Scientist: How does a small protein cover a mostly helical surface where oily side chains lie among polar and charged ones, without stranding any that need water or a partner? The target is a dynein heavy chain C-terminal domain-containing protein from Eumetazoa, or possibly one domain of it, and the binder is a 79-residue minibinder.

Target: MGLWYSDLLSRVKELDAWTQDMSLPGSVWLGGLFNPQSFLTAVMQQTARKMEWPLDKMCISVEVTKKWSEEMGCAPREGAYVHGLYVEGARWDMSAGSITESRNKELTPLVPVILLRSVTVDRQESRVAQMYACPLYKTKTRGPTFVWTFHMRTRDKPARWILGGVALLLQV

Starting binder: GNKEKIKELLRELIFVMAVGYKEGEEKEYKEEVKSLIEEILSLANKEQREKVKNLVFIFIAIFMGDFDVYDEAVEKYIN

Folding the sequences together gives this model.
């Protein structure tokens, strides 16, 4: 039995369990989605419809939590919790709440659960914290596998991460 | 009750979305998905309807990414 068949069967079984209670998961495995870009657009569309905001004035706010997927009991009131993201070229420091330098032999460490929420561009721009515009790719190939840009908190100048080619990956 | 029929149709919807696409039959595929969603919504009571709409929205995001299909299917159930 190939990895493809086992993976498909596992995903279908997981979603079948959701039909029992007609309920959403506590955290969404973003890398397991067939179309993660369209999911992120959907997060914005849900908020746009609820708040009656124009989509072109909205963006995705990223907040990395201090929790892992097994600790998530229910979906957030607004937006989504997502997991299964890896960072290449850096690591996420939970205590600092920011991107920091890699440790020895730590190639693509896992990032904790991320809370994604839709916010207005004006509100995002008014945040005082220094941010790195981190590209998210599906795979280590990068380039055409681009999904989204996640703005991540950083204590160092963003240029450090740009020069280091720091990116988020859904598959390693 | 209607709950068991809704679960059955949701399982069928997952199956169709996951493995039902055939090259050259995209329109037929989208119509099948839309028809299943409409049938599920027609069986749901008010409380179930909101749960089903939220869940199906996520299924569309997971499998298709085409929210026009969702919007057309739920059109009759918008206030």
């Amino acid at each position: 039995m190939g990895l493809w068949y086992s993976d498909l069967l596992s995903r279908v079984k997981e979603l079948d369990a959701w039909t029992q209670d007609m309920s959403l998961p506590g955290s969404v495995w973003l890398g397991g989605l067939f179309n993660p870009q369209s999911f992120l657009t959907a997060v914005m569309q849900q908020t746009a419809r609820k708040m009656e905001w124009p989509l072109d004035k909205m963006c995705i706010s990223v907040e990395v939590t201090k929790k892992w997927s097994e600790e998530m009991g229910c979906a957030p009131r607004e937006g989504a919790y997502v997991h299964g993201l890896y960072v290449e070229g850096a690591r996420w420091d939970m205590s600092a709440g920011s991107i920091t330098e890699s440790r020895n032999k730590e190639l693509t460490p896992l990032v904790p659960v991320i809370l994604l929420r839709s916010v207005t561009v004006d509100r995002q721009e008014s945040r005082v914290a220094q941010m790195y515009a981190c590209p998210l790719y599906k795979t280590k190939t990068r380039g055409p596998t681009f999904v989204w840009t996640f703005h991540m908190r950083t204590r160092d100048k963003p240029a450090r991460w740009i020069l280091g080619g720091v990116a988020l990956l859904l598959q390693v | 009750g209607n709950k068991e029929k809704i679960k059955e149709l949701l399982r069928e919807l997952i199956f169709v979305m996951a493995v039902g696409y055939k090259e050259g039959e995209e329109k037929e595929y989208k119509e099948e998905v839309k028809s299943l969603i409409e049938e599920i919504l027609s069986l749901a009571n008010k409380e179930q309807r909101e749960k089903v709409k939220n869940l199906v929205f996520i299924f569309i995001a997971i499998f298709m990414g085409d929210f026009d299909v969702y919007d057309e299917a739920v059109e009759k159930y918008i206030n």

Colleague: No affinity measurements back what follows; the structures and outcomes are all predictions. Each mutant is compared with the parent sequence, meaning the best design so far.

Scientist: In the binder's third helix, Ile58 rests on the target's Phe39, and Phe63 on its Leu15 and Phe34. Does I58T/F63Y reduce predicted affinity?

Colleague: Yes, it seems to fall sharply, and no reliable bound structure emerges. Both mutations bring hydroxyls to oily surfaces, where shedding water is probably costly, though I can't apportion the blame.

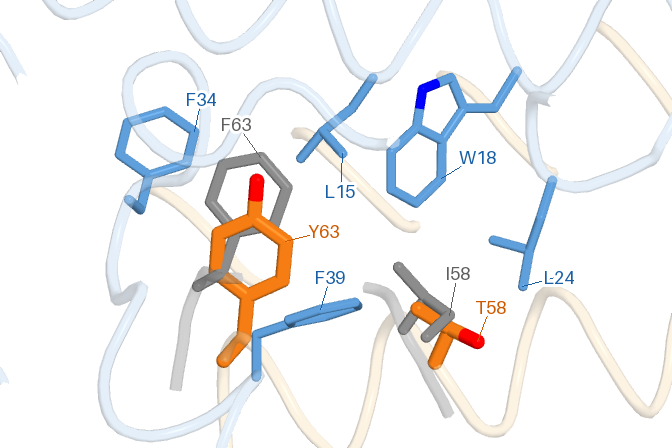
I58T/F63Y near target Leu15, Trp18, Phe34 and Phe39, with old side chains gray, new ones orange and target residues blue. Only one of the repeated predictions is pictured each time, with dashes for its possible hydrogen bonds; some don't hold up in repeat predictions, and the text doesn't count them.

Scientist: Binder Ile6, in the first helix, contacts target Met22, while the loop residue Phe67 grazes target Gln45. Does I6V/F67E do anything to modelled binding?

Colleague: Yes, it weakens it greatly, leaving the binder's placement uncertain. Valine may cover Met22 less well, or the loop may miss its aromatic ring.

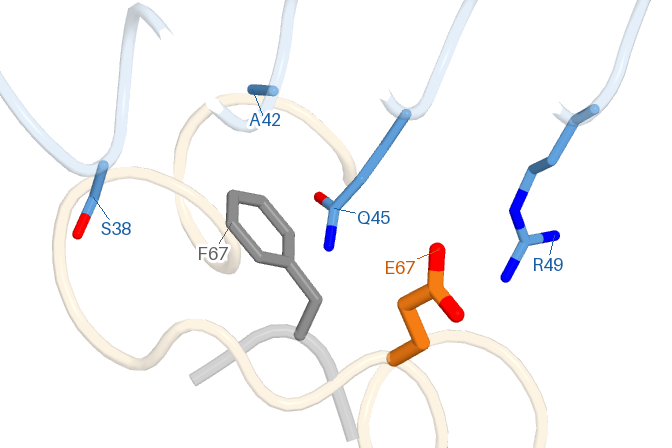
F67E near target Ser38, Ala42, Gln45 and Arg49.

Scientist: Tyr70, in the binder's fourth helix, only brushes target Arg49. Is Y70I predicted to be deleterious?

Colleague: Yes, deleterious, with no trustworthy model of the complex. So faint a contact hardly explains that; perhaps the ring supports the binder's own fold.

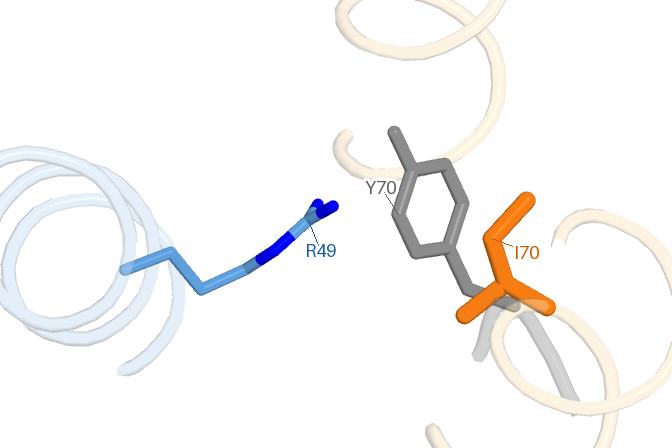
Y70I beside target Arg49.

Scientist: Ala61, in the binder's third helix, sits against target Ala42. Up, down, or flat: predicted binding after A61L?

Colleague: Down, and how the two would dock is unclear. The helices may approach too closely here to admit a leucine.

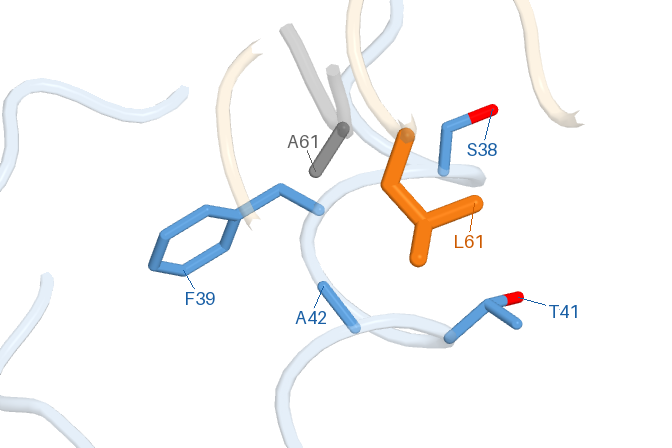
A61L near target Ser38, Phe39, Thr41 and Ala42.

Scientist: Say we engineered A61G into the binder, removing the methyl group that meets target Ala42. Gain, loss, or no real change in the prediction?

Colleague: A large gain, and this becomes the parent sequence. Gly61 just skims target Ser38 and Ala42, while binder Ile58 now reaches Ala42. Glycine usually destabilizes a helix, but I infer that the closer approach outweighs that, which also fits the leucine result.

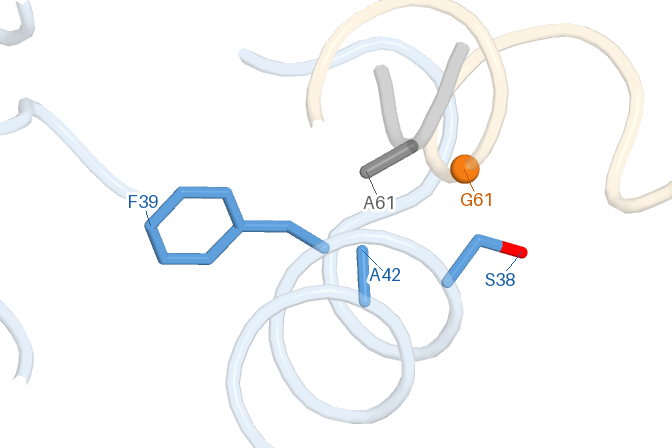
A61G near target Ser38, Phe39 and Ala42.

Scientist: In this parent, Phe57 of the third helix lies along target Gln45, Gln46 and Arg49, and binder Phe67 against Ala42 and Gln45. Does F57V/F67L reduce computed affinity?

Colleague: Yes, it seems to drop steeply. Val57 keeps only Gln46, Leu67 meets Gln45 and Arg49, and binder Val52 loses target Met22. Flat rings probably cover these long polar side chains better, though either mutation could be responsible.

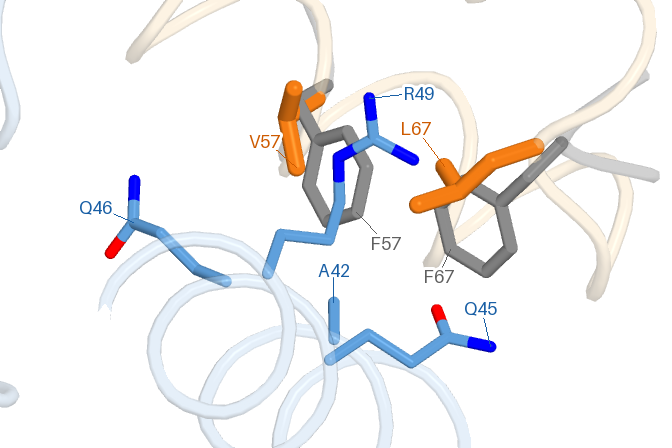
F57V/F67L near target Ala42, Gln45, Gln46 and Arg49.

Scientist: Ile62, also in the third helix, touches target Trp18 and Phe39. Does I62M do anything to predicted binding?

Colleague: Yes, it strengthens it, so the parent sequence takes on Met62. It keeps both contacts and adds target Leu33; binder Ile58 gains Gln46, though Phe67 leaves Ala42. A longer, unbranched side chain likely threads further into this hydrophobic patch.

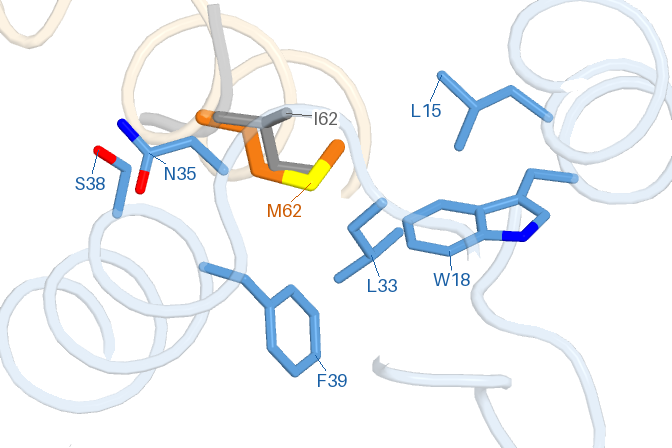
I62M among target Leu15, Trp18, Leu33 and Phe39.

Scientist: Earlier in that helix, Val52 leans on target Met22. Is V52A deleterious in the model?

Colleague: Yes, severely. Ala52 scarcely reaches Met22. Binder Met62 gains target Leu15, but the first helix loses its contacts from Lys3 to Asp21, Lys7 to Thr19 and Ala18 to Phe34. Valine's bulk may help seat the whole binder.

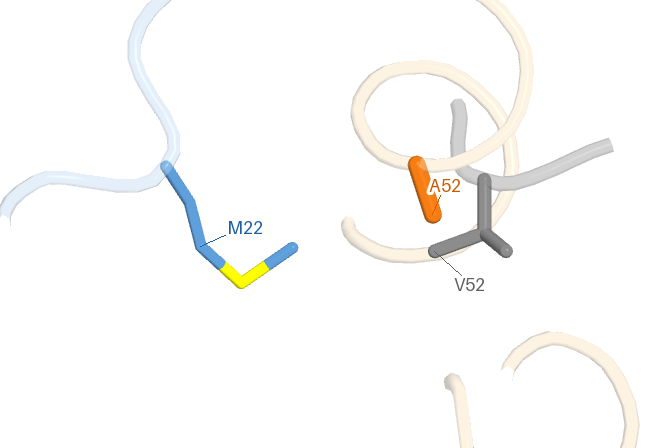
V52A beside target Met22.

Scientist: Binder Lys3, in the first helix, forms a salt bridge with target Asp21, and the binder's loop residue Lys22 has no lasting target contact. Up, down, or flat: predicted binding after K3E/K22E?

Colleague: Up, and both mutations join the parent sequence. Glu3 grazes target Gln20 and Met22, and Glu22 stays out of contact. Binder Lys7 leaves Thr19 and shifts its hydrogen bond from Gln20's side chain to its backbone, while Phe67 gains Arg49. The salt bridges from Lys3 to Asp21 and Arg11 to Asp16 both vanish, so the contacts don't readily explain the improvement, and neither mutation can be credited alone.

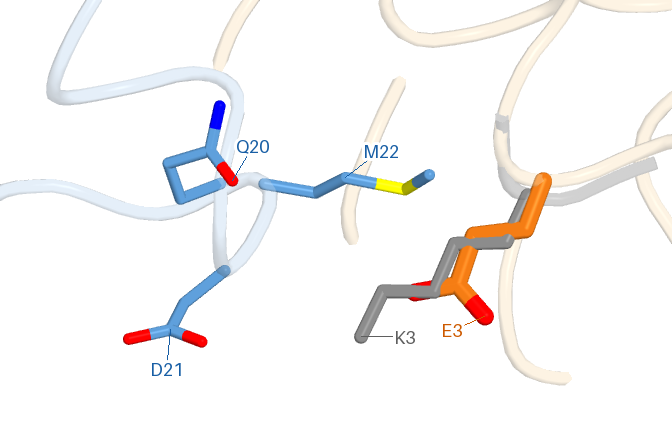
K3E near target Gln20, Asp21 and Met22.

Scientist: Lys51, in the binder's third helix, hydrogen-bonds to the backbone of target Asp21 and lies against Met22. Say we engineered in K51V. Gain, loss, or no real change in expected binding?

Colleague: A heavy loss. Val51 cannot make that bond and hardly touches Met22. Binder Lys7 and Phe59 find new contacts, but Arg11, Ala18 and Val52 lose theirs with target Asp16, Phe34 and Met22, respectively. Lysine probably suits this loop by offering both a long hydrocarbon stem and a polar tip.

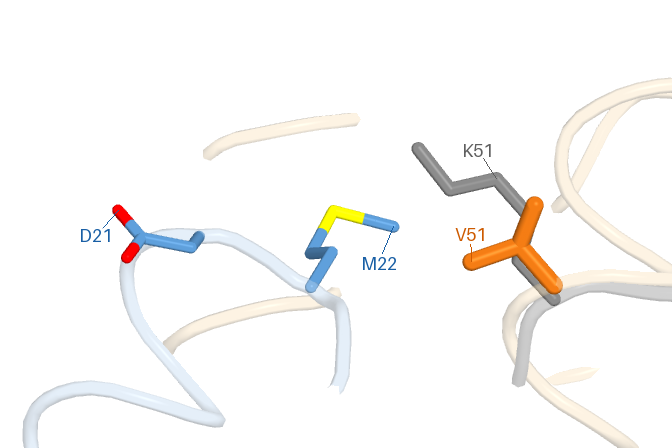
K51V near target Asp21 and Met22.

Scientist: Binder Phe63 covers target Leu15 and Phe34, while Gly65, in the following loop, makes no steady contact. Does F63L/G65E reduce predicted affinity?

Colleague: Yes, it seems much lower. Leu63 keeps Leu15 but loses Phe34, and Glu65 brushes target Asn35 and Ser38. Binder Phe59 gains Leu15, while Ala18 leaves Phe34 and Ile58 leaves Gln46. I suspect the uncovering of Phe34, but this pair alone can't settle it.

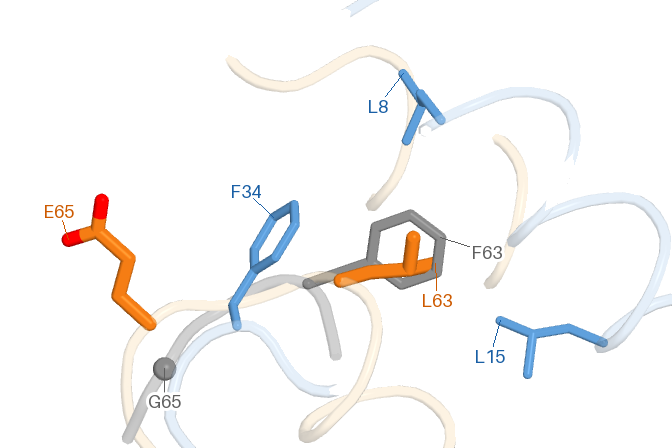
F63L/G65E near target Leu8, Leu15 and Phe34, with the old binder laid onto the new pose.

Scientist: Phe59, in the binder's third helix, rests on target Trp18. Does F59Y do anything to modelled binding?

Colleague: Yes, it weakens it substantially. Tyr59 contacts Thr19 instead. Binder Arg11 regains its salt bridge and Glu3 and Lys7 settle against target Met22, but Leu55 loses Trp18, Val52 loses Met22 and Ile58 loses Val43. The hydroxyl probably fits poorly here and disturbs the hydrophobic packing.

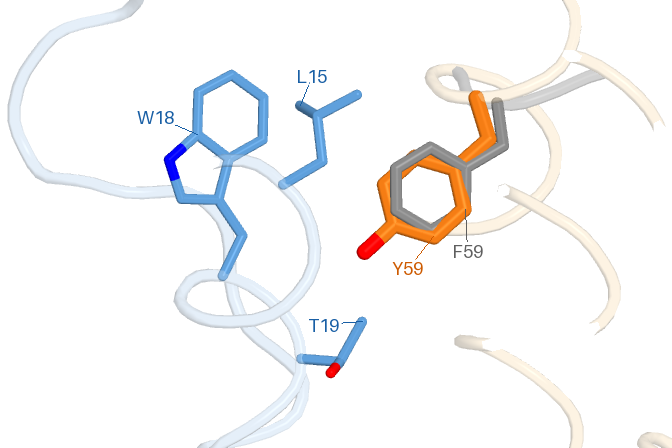
F59Y near target Leu15, Trp18 and Thr19.

Scientist: Ile78, in the binder's tail, has no persistent target contact. Is I78E predicted to be deleterious?

Colleague: No, it is about neutral, and the parent sequence stands. Glu78 also stays clear of the target, presumably leaving its charge in water.

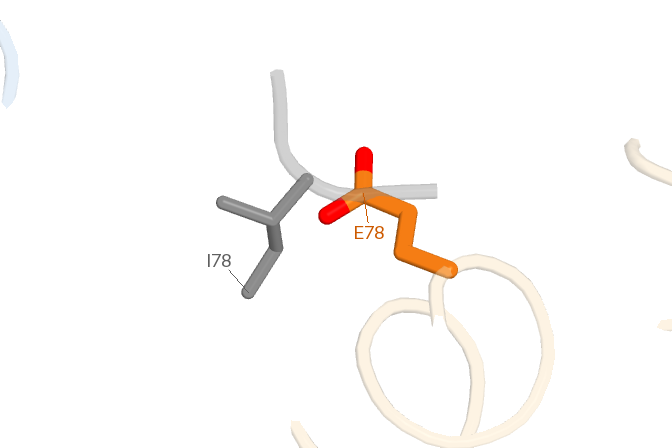
I78E, with the old binder laid onto the new pose and no target residue near enough to draw.

Scientist: Leu10, in the binder's first helix, touches target Thr19. Up, down, or flat: computed binding after L10A?

Colleague: Essentially flat, so Leu10 stays. Ala10 touches Thr19 and Met22, while binder Ile6 loses Met22 and Lys7 and Lys51 lose their hydrogen bonds to the target backbone. The helix may resettle enough to compensate. It also suggests that K51V costs more than just a hydrogen bond.

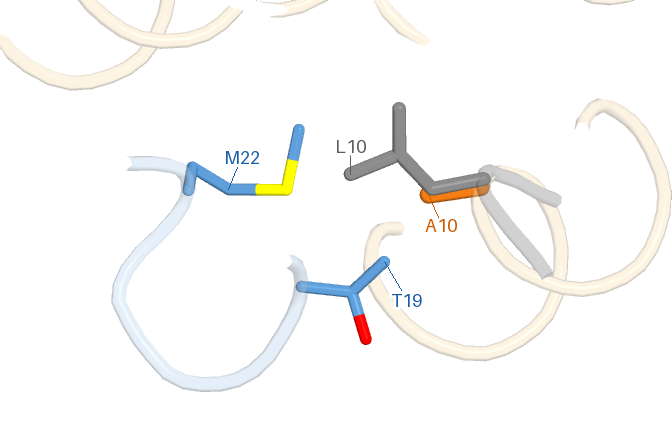
L10A near target Thr19 and Met22.

Scientist: Say we engineered F59L/G65E into the binder, replacing the ring on target Trp18 and the loop glycine that has no steady partner. Gain, loss, or no real change in the prediction?

Colleague: No real change, and neither is kept. Leu59 still meets Trp18, and Glu65 finds no stable contact. Binder Glu3 and Gln48 gain target Met22, and Arg11 gains Thr19. Position 59 apparently needs a nonpolar side chain more than a ring. Since G65E is tolerated here, F63L is the likelier culprit in the earlier pair.

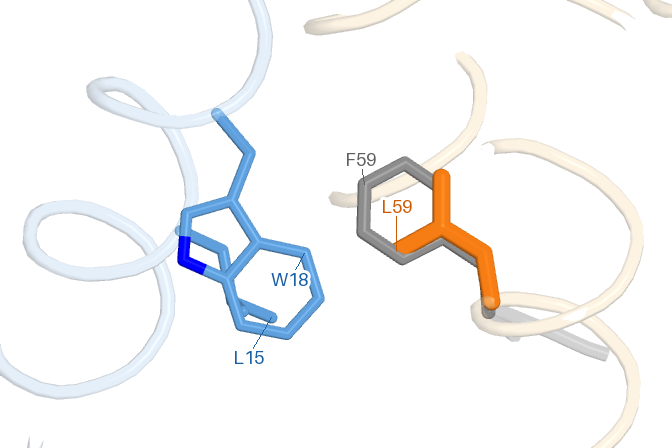
F59L near target Leu15 and Trp18.

Scientist: Which design comes out best overall?

Colleague: The one carrying K3E/K22E/A61G/I62M. It is predicted to bind far better than the starting binder, with a confidently modelled interface.

Best design: GNEEKIKELLRELIFVMAVGYEEGEEKEYKEEVKSLIEEILSLANKEQREKVKNLVFIFIGMFMGDFDVYDEAVEKYIN

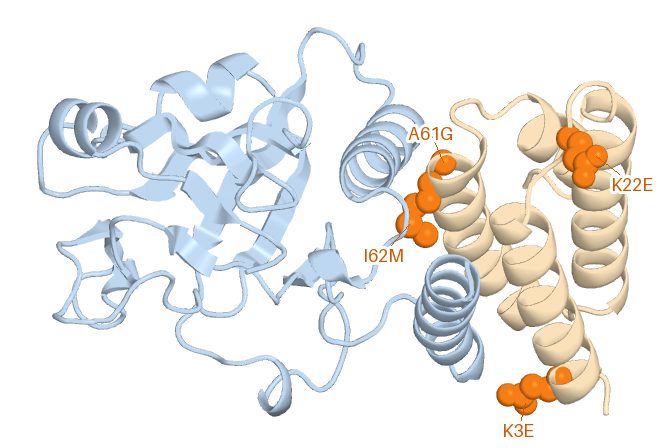
The whole final complex, with the target pale blue, the binder pale orange and side chains that differ from the start as orange spheres.

Scientist: So what does this target want from a binder?

Colleague: The predictions favor a nonpolar face on the binder's third helix, with Leu55, Ile58, Phe59, Met62 and Phe63 covering the target's Leu15, Trp18, Leu33, Phe34 and Phe39. Position 62 does better with flexible methionine, 59 appears to accept leucine, and 63 probably needs phenylalanine. Position 61, opposite target Ala42, does best with no side chain.

On one flank, they favor binder Lys51 and Val52 around target Met22. On the other, they favor keeping the rings of Phe57, Phe67 and Tyr70 near target Gln45, Gln46 and Arg49, where binder Asp71 forms a salt bridge with the arginine. The first helix adds contacts from target Leu8 to Met22. Glutamates at binder positions 3 and 22 are favored as a pair, while 10, 65 and 78 look more forgiving.

The predictions argue against hydroxyls in the hydrophobic center, bulk at 61, shorter side chains at 51 or 52, and assuming that more salt bridges make a better binder.